The surface we are looking at is a mostly helical face of a bacterial CdiI immunity protein domain-containing protein, where exposed hydrophobic side chains lie among charged and polar ones. Covering it is a helical minibinder of 92 residues.

Here is the target: MHADSLARELAGLISDYLVGELDFGSFEQAFVGLTWNAHQLGDASLDEVVKDIEHALVQSRAHVFNETEFRRWLTDALHKLAVRT

And here is the starting binder: MSLLGLFWLALEDYRDEFKTLSLEEFKERVRELLEENREEYDDYFADFYDDEDEEEFKDRTDEYFKQFTELLTDAIDKNFEKFLKMVKKLKR

Modelled complex:
């Protein structure tokens, strides 16, 4: 497994959510399946993005984030992924 | 370490047990495993806040831990065969 490959898949997943192709629950399920062992790749920039999305998911479930805040965090995550390539 | 990374790292020592469990047993054992490792999840949540109010911090981390537990058990509930495959890929 390559970190660049995972980063591209993650960017695609975020994009699918932001354009309305996925609802929150579907995004969450795909995210968990995609990133379950991302920590083993040893890529610090990817780890940061994964942690940001985990945080945004938890805060959205807790109703601390509204939809606008959740989308902002995902947009920032997408930018971070784009910059690393 | 990510939240999912903390989970899978903790589960490695119990791989042989987890691969024998039914869905409901798996979910219950996951809840126990997360609670056994609660301190590490609290440390994770602390990294996002420069907050010196320990009572407010504790209330927030309790809720975040609960929501992560639900996130994870919901994922297991919907994708149990995938989780079993992932357990079988863990190194012993």
């Amino acid at each position: 497994m390559h970190a660049d490959s995972l980063a591209r898949e993650l960017a695609g997943l975020i994009s699918d959510y932001l354009v309305g192709e996925l609802d929150f629950g579907s995004f969450e399920q795909a995210f968990v399946g995609l990133t379950w062992n991302a920590h083993q790749l040893g890529d610090a920039s990817l780890d940061e993005v994964v942690k940001d999305i985990e945080h945004a998911l938890v805060q959205s479930r807790a109703h601390v984030f509204n939809e606008t805040e959740f989308r902002r965090w995902l947009t920032d995550a997408l930018h971070k992924l784009a910059v690393r390539t | 370490m990510s939240l999912l990374g903390l989970f899978w790292l903790a589960l490695e020592d119990y791989r042989d047990e987890f691969k024998t469990l039914s869905l409901e047993e798996f979910k219950e054992r996951v809840r126990e495993l997360l609670e056994e490792n609660r301190e590490e999840y609290d440390d994770y949540f602390a990294d996002f806040y420069d907050d010196e109010d320990e009572e407010e911090f504790k209330d927030r981390t309790d809720e975040y831990f609960k929501q992560f537990t639900e996130l994870l058990t919901d994922a297991i509930d919907k994708n149990f065969e995938k989780f079993l495959k992932m357990v079988k890929k863990l190194k012993r």

The binder's first helix meets the target's V32, W36 and E54, and its second meets K51, E54 and H55. Its third runs from the target's V58, Q59, R61 and A62 across to Q29, G33 and W36. Every structure and outcome here is computed, and none is confirmed by experiment. Each variant edits the binder and is compared with the baseline, the best design so far.

In the presence of Y44->W, predicted binding appears unaffected. On the binder's second helix, tyrosine hydrogen-bonds to the target's E54 and to the backbone of K51. Tryptophan gives up those bonds but still rests against K51, which suggests that they add little overall. The starting design remains the baseline.

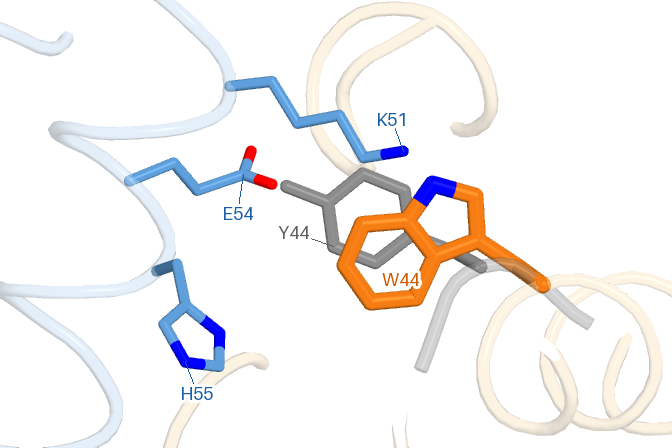
Y44->W beside the target's K51, E54 and H55, with the old side chain in gray, the new one in orange and target residues in blue. In every panel, a dashed line is a polar contact in that particular model; the discussion ignores those that don't recur across predictions.

The F68->V + K78->T variant is predicted to reduce affinity. Both edits sit on the third helix. Position 68 only grazes the target's V58 before and after, while threonine adds a hydrogen bond to the target's Q29. The binder's first helix, however, loses contacts with the target's V32, W36 and E54. Perhaps the smaller valine supports the helices less well, but this pair cannot separate the edits.

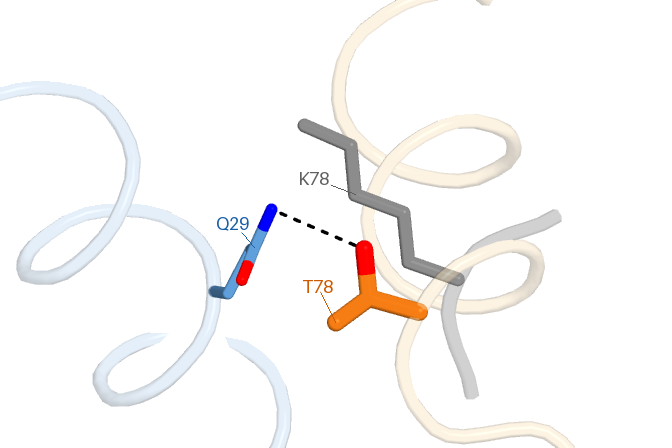
K78->T beside the target's Q29.

One would expect the Y64->K variant to bind much more weakly than the baseline. This third-helix tyrosine covers the target's V58, Q59 and A62 and hydrogen-bonds to Q59. Lysine still reaches V58 and Q59, without the bond or the A62 contact. A plausible cost is the positive charge it brings to a partly hydrophobic patch.

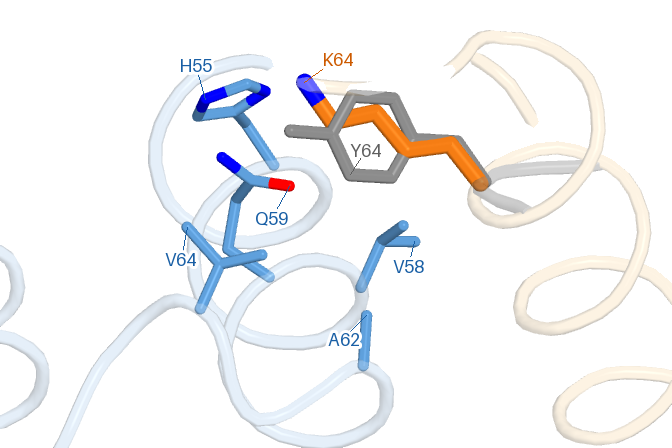
Y64->K among the target's H55, V58, Q59, A62 and V64.

Think of Y44->F as a predicted upgrade to binding. Phenylalanine stays against the target's K51 and, lacking the hydroxyl, drops tyrosine's hydrogen bonds. Nearby, the binder's F45 now meets the target's V58, and its F48 reaches the target's W73. A plain ring, smaller than tryptophan's, may let the second helix settle more closely. This becomes the baseline.

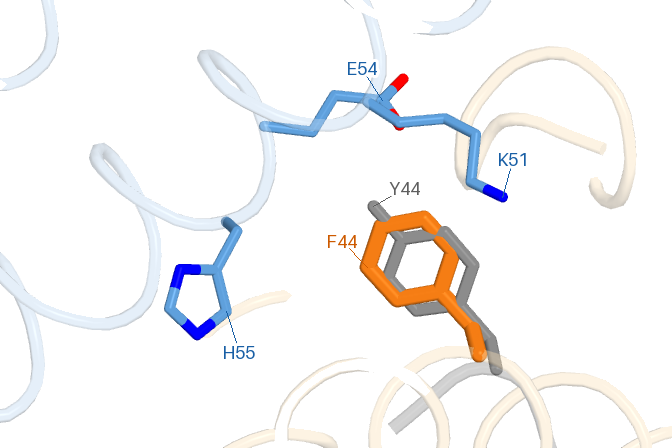
Y44->F beside the target's K51, E54 and H55.

With Y49->F + K78->F, modelled binding appears diminished. In the loop after the second helix, the binder's Y49 hydrogen-bonds to the target's H55 and Q59, whereas phenylalanine merely brushes Q59. At 78, the ring lies against the target's Q29 as lysine did. The contacts just gained by the binder's F45 and F48 disappear. This hydroxyl may be useful, though either edit could be responsible.

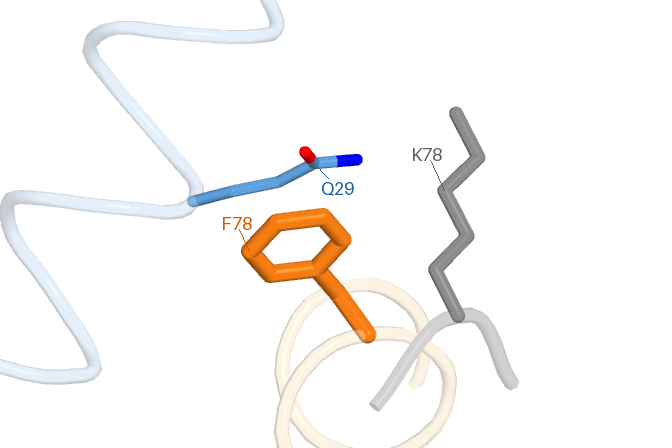
K78->F beside the target's Q29.

In the predicted complex, G5->D + A75->I is an affinity-reducing change. On the first helix, aspartate hydrogen-bonds to the target's H39, which glycine hardly reached. On the third, isoleucine extends alanine's light contact with the target's V32 to take in E28 and Q29, while the binder's K78 loses Q29. Both side chains grow and gain contacts, so crowding is one possible explanation.

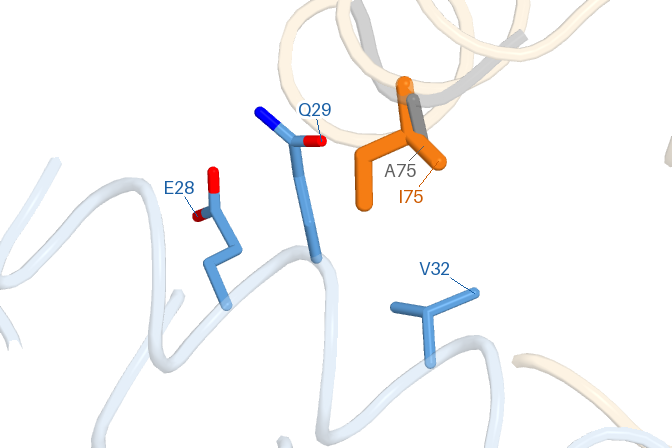
A75->I among the target's E28, Q29 and V32.

We would expect M1->F + F48->T to bind more weakly than the baseline. The binder's opening methionine touches the target's H39, and its F48 lies against the target's H55 and W73. Neither replacement holds a steady contact. Threonine is probably too short to stand in for the ring, although the loss at position 1 may also count.

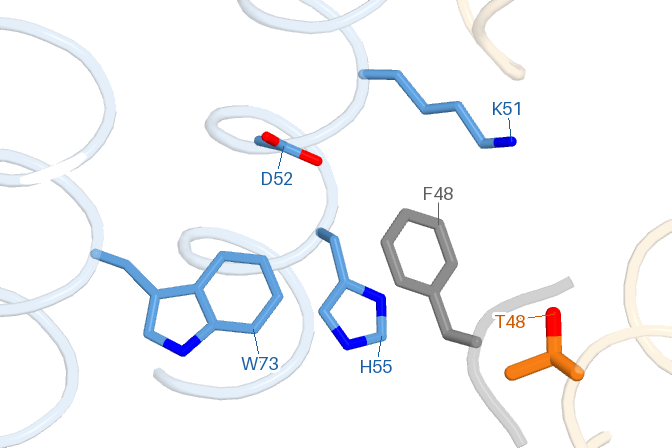
F48->T with the target's K51, D52, H55 and W73.

Think of W8->V as a neutral edit for predicted binding. On the first helix, tryptophan leans against the target's W36. Valine keeps that contact and also touches the target's H39, so a modest hydrophobic side chain seems to be enough. The baseline stays as it is.

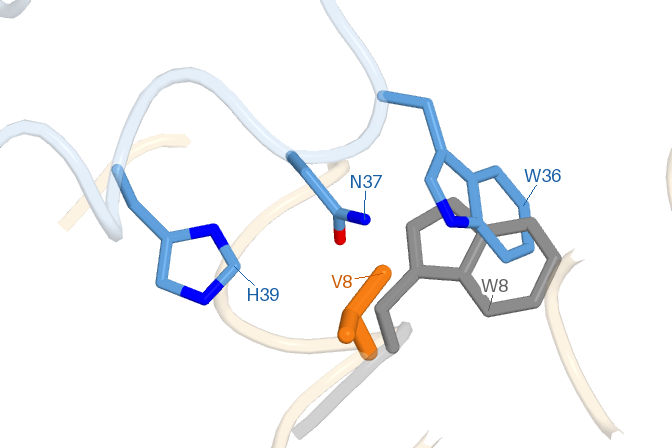
W8->V beside the target's W36, N37 and H39.

In the presence of L3->F + K89->Q, computed binding appears reduced. Phenylalanine keeps leucine's contact and backbone hydrogen bond with the target's E54 and adds K51. Near the end of the third helix, glutamine just skims the target's W36, where lysine had no steady partner. Elsewhere, the binder's F45 leaves the target's V58, and its Y64 loses A62 and the bond to Q59. The larger ring may disturb the fit, but it is not tested alone.

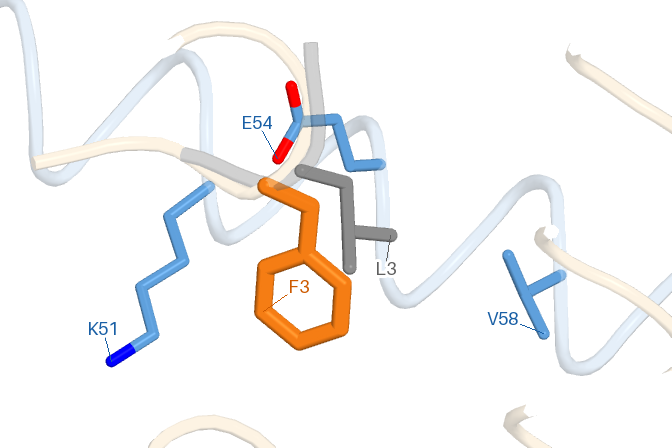
L3->F beside the target's K51, E54 and V58.

The F44->Y + F48->Q variant is modelled as lowering affinity. Neither position now holds a steady contact, so position 44 loses the target's K51, and position 48 loses H55 and W73. The binder's F45 also comes off the target's V58. Glutamine, like threonine, offers no flat aromatic face, but undoing the earlier gain at 44 could itself account for the decline.

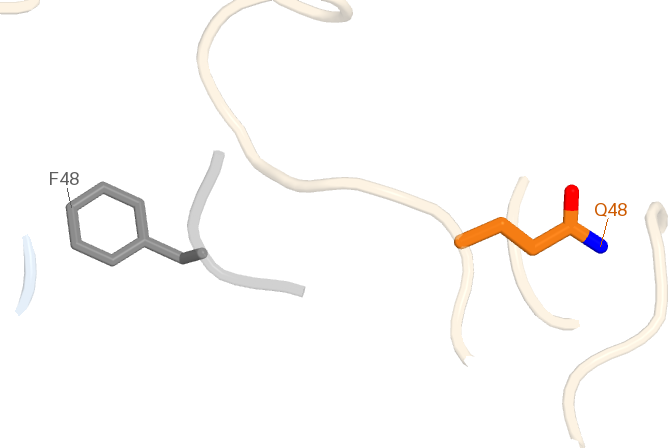
F48->Q, with the old binder laid onto the new pose and no target residue close enough to be drawn.

One would expect D47->R + E70->K to bind about as tightly as the baseline. On the second helix, arginine forms a salt bridge with the target's E48, but it also puts a positive charge near the target's K51, which aspartate only grazed. Attraction and repulsion may cancel. On the third helix, position 70 stays at the fringe of the target's R61 with either charge. Neither edit is kept.

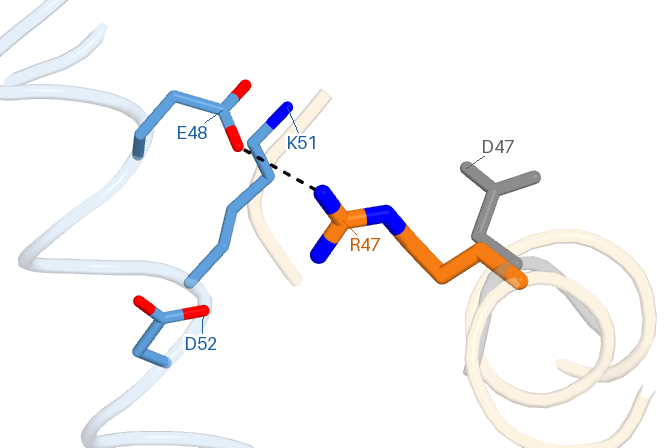
D47->R near the target's E48, K51 and D52.

Think of L3->F + F44->Y as a predicted downgrade. Tyrosine stays against the target's K51 and recovers its hydrogen bond to E54. Phenylalanine at 3 keeps the backbone bond to E54 but loses leucine's snug contact with it. The binder's L4 and F45 also part from the target's V32 and V58. The recovered bond evidently does not make up for the other changes, and we cannot divide the cost between the edits.

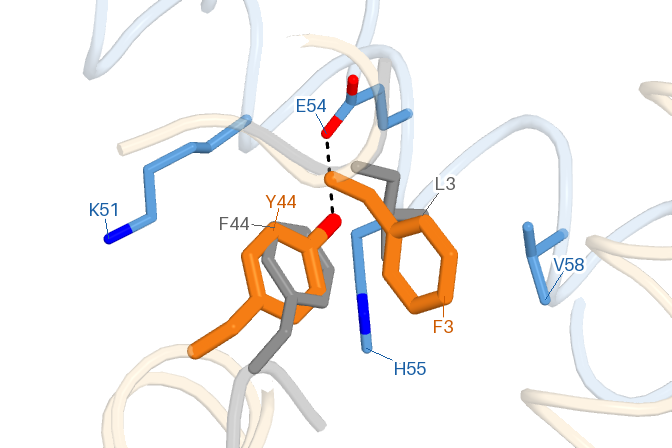
L3->F + F44->Y with the target's K51, E54, H55 and V58.

With K78->T alone, predicted binding appears unchanged. Threonine touches the target's Q29, as lysine does, and adds a hydrogen bond, which may gain little where water can bond just as well. This points to F68->V as the likelier liability in the earlier pair, although the baseline has changed since then. Lysine stays.

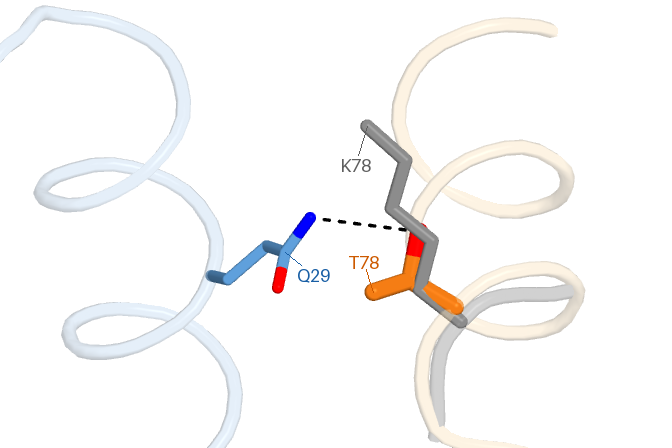
K78->T beside the target's Q29.

For the modelled complex, D47->E + L71->N is a strongly affinity-reducing change. Position 47 remains marginal, with glutamate skimming the target's K51 and H55. The third helix's L71, though, nestles among the target's E28, L57 and R61. Asparagine meets Q29 and V32 instead, and the whole binder shifts. Replacing a hydrophobic anchor with a polar amide is the likelier cause, though the edits come together.

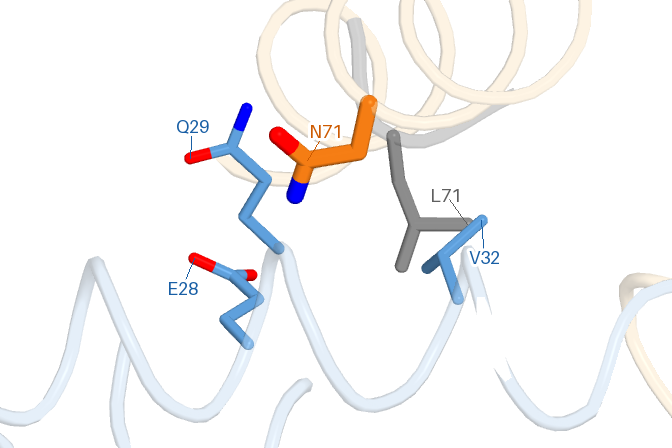
L71->N with the target's E28, Q29 and V32, the old binder laid onto the new pose.

We would expect Y64->L to bind about as well as the baseline. Leucine keeps the target's V58 and Q59 but loses A62 and the hydrogen bond to Q59, while the binder's F68 closes onto V58. Lysine gave up the same contacts at 64 and fared far worse on the earlier baseline, so uncharged hydrophobic cover is probably what matters here. Tyrosine is retained.

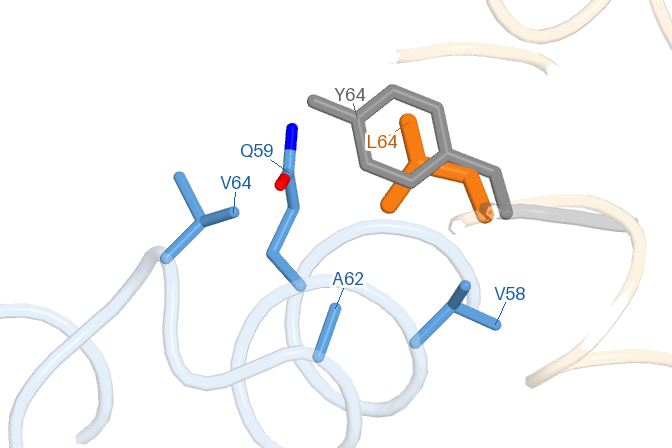
Y64->L among the target's V58, Q59, A62 and V64.

Think of K89->E as neutral for predicted binding. Lysine has no steady partner on the target, and glutamate only brushes its W36. This end of the third helix seems too peripheral for a charge reversal to matter, which also casts suspicion on L3->F in the earlier pairing with K89->Q. The baseline is unchanged.

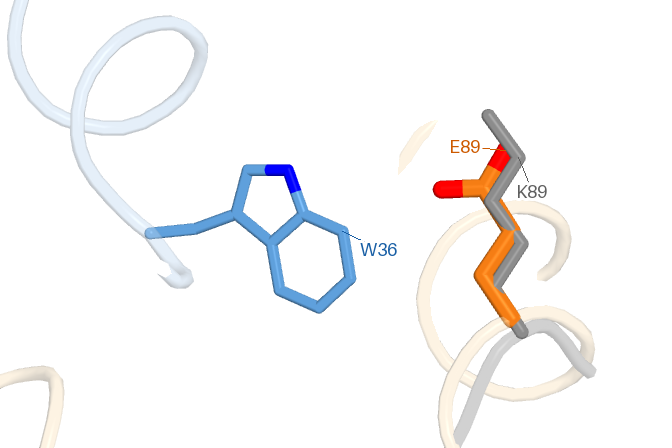
K89->E near the target's W36.

In the presence of G5->L, computed binding appears greatly diminished. Glycine sits just at the edge of the target's W36 and H39, and leucine presses against H39. Over on the second helix, the binder's F45 and F48 lose the target's V58 and W73. Bulk at position 5 may lever the binder out of its best fit, which would also agree with the result for the pair containing aspartate there.

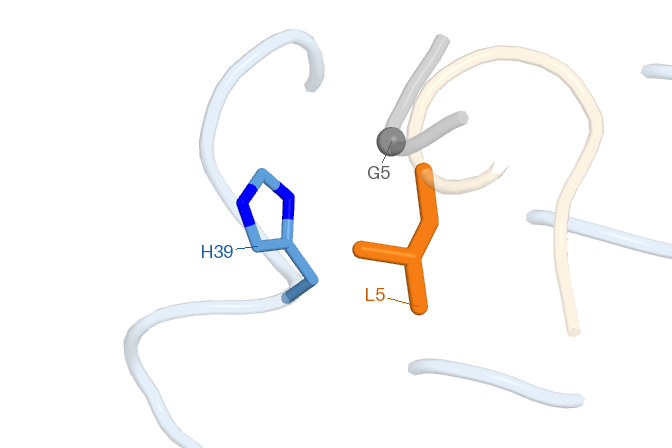
G5->L beside the target's H39.

The F48->Y + M86->R variant is predicted to enhance affinity. Tyrosine keeps the ring against the target's H55 and W73 and adds hydrogen bonds to D52 and to the backbone of K51 and D52. On the third helix, arginine preserves methionine's contact with the target's W36, touches G33 and hydrogen-bonds to its backbone. Each edit adds polar bonding while keeping the existing packing, which may explain the gain, though neither is isolated. Both join the baseline.

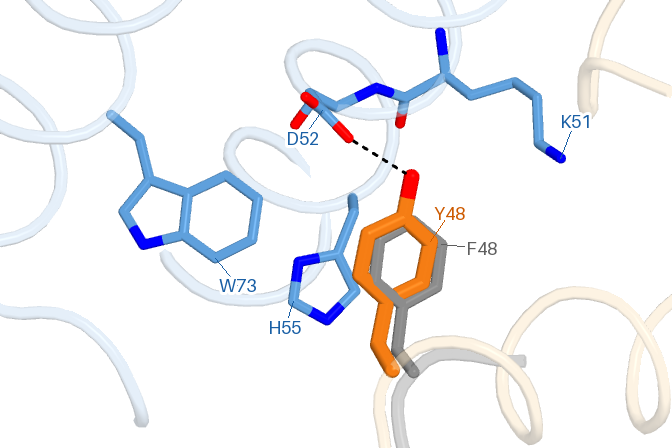
F48->Y among the target's K51, D52, H55 and W73.

That gives us the best design overall. It carries Y44->F + F48->Y + M86->R, and it is predicted to bind far better than the starting binder, with a confidently modelled interface.

Here is its sequence: MSLLGLFWLALEDYRDEFKTLSLEEFKERVRELLEENREEYDDFFADYYDDEDEEEFKDRTDEYFKQFTELLTDAIDKNFEKFLKRVKKLKR

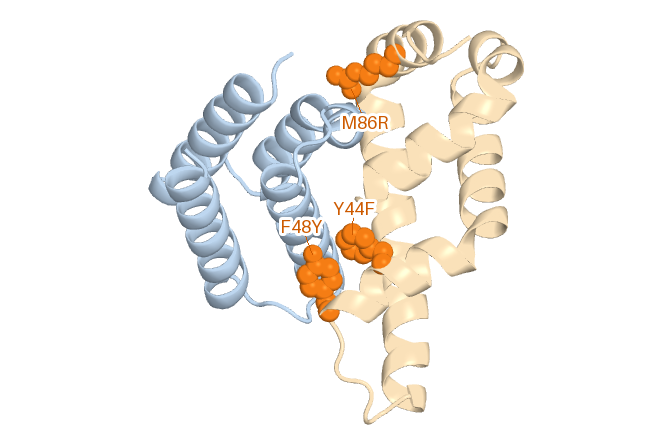
The whole final complex, with the target in pale blue, the binder in pale orange and the side chains that differ from the start as orange spheres.

So what does this target want from a binder? On the second helix, the predictions favor aromatic side chains: phenylalanine at 44 against the target's K51, F45 against its V58, and a ring at 48 against its H55 and W73. On the third, they favor tyrosine or leucine at 64 over the target's V58 and Q59, and leucine at 71 beside its L57. Tyrosine at 48 and arginine at 86 are favored as a pair, bonding to the target around D52 and G33.

On the first helix, the models favor leucine at 3 and glycine at 5, and accept either tryptophan or valine at 8. The binder's L4 against the target's V32, its D74 salt bridge with R61 and its N79 bond to Q29 are all in the final interface, but are never tested by an edit. Positions 47, 70, 78 and 89 tolerate some changes of charge.

The predictions argue most clearly against bulk at 5 and lysine at 64. Less directly, from paired edits, they discourage polar replacements for L71, nonaromatic polar residues at 48, a smaller residue at 68 and removing the hydroxyl of Y49. Above all, they favor new hydrogen bonds that leave the hydrophobic fit intact.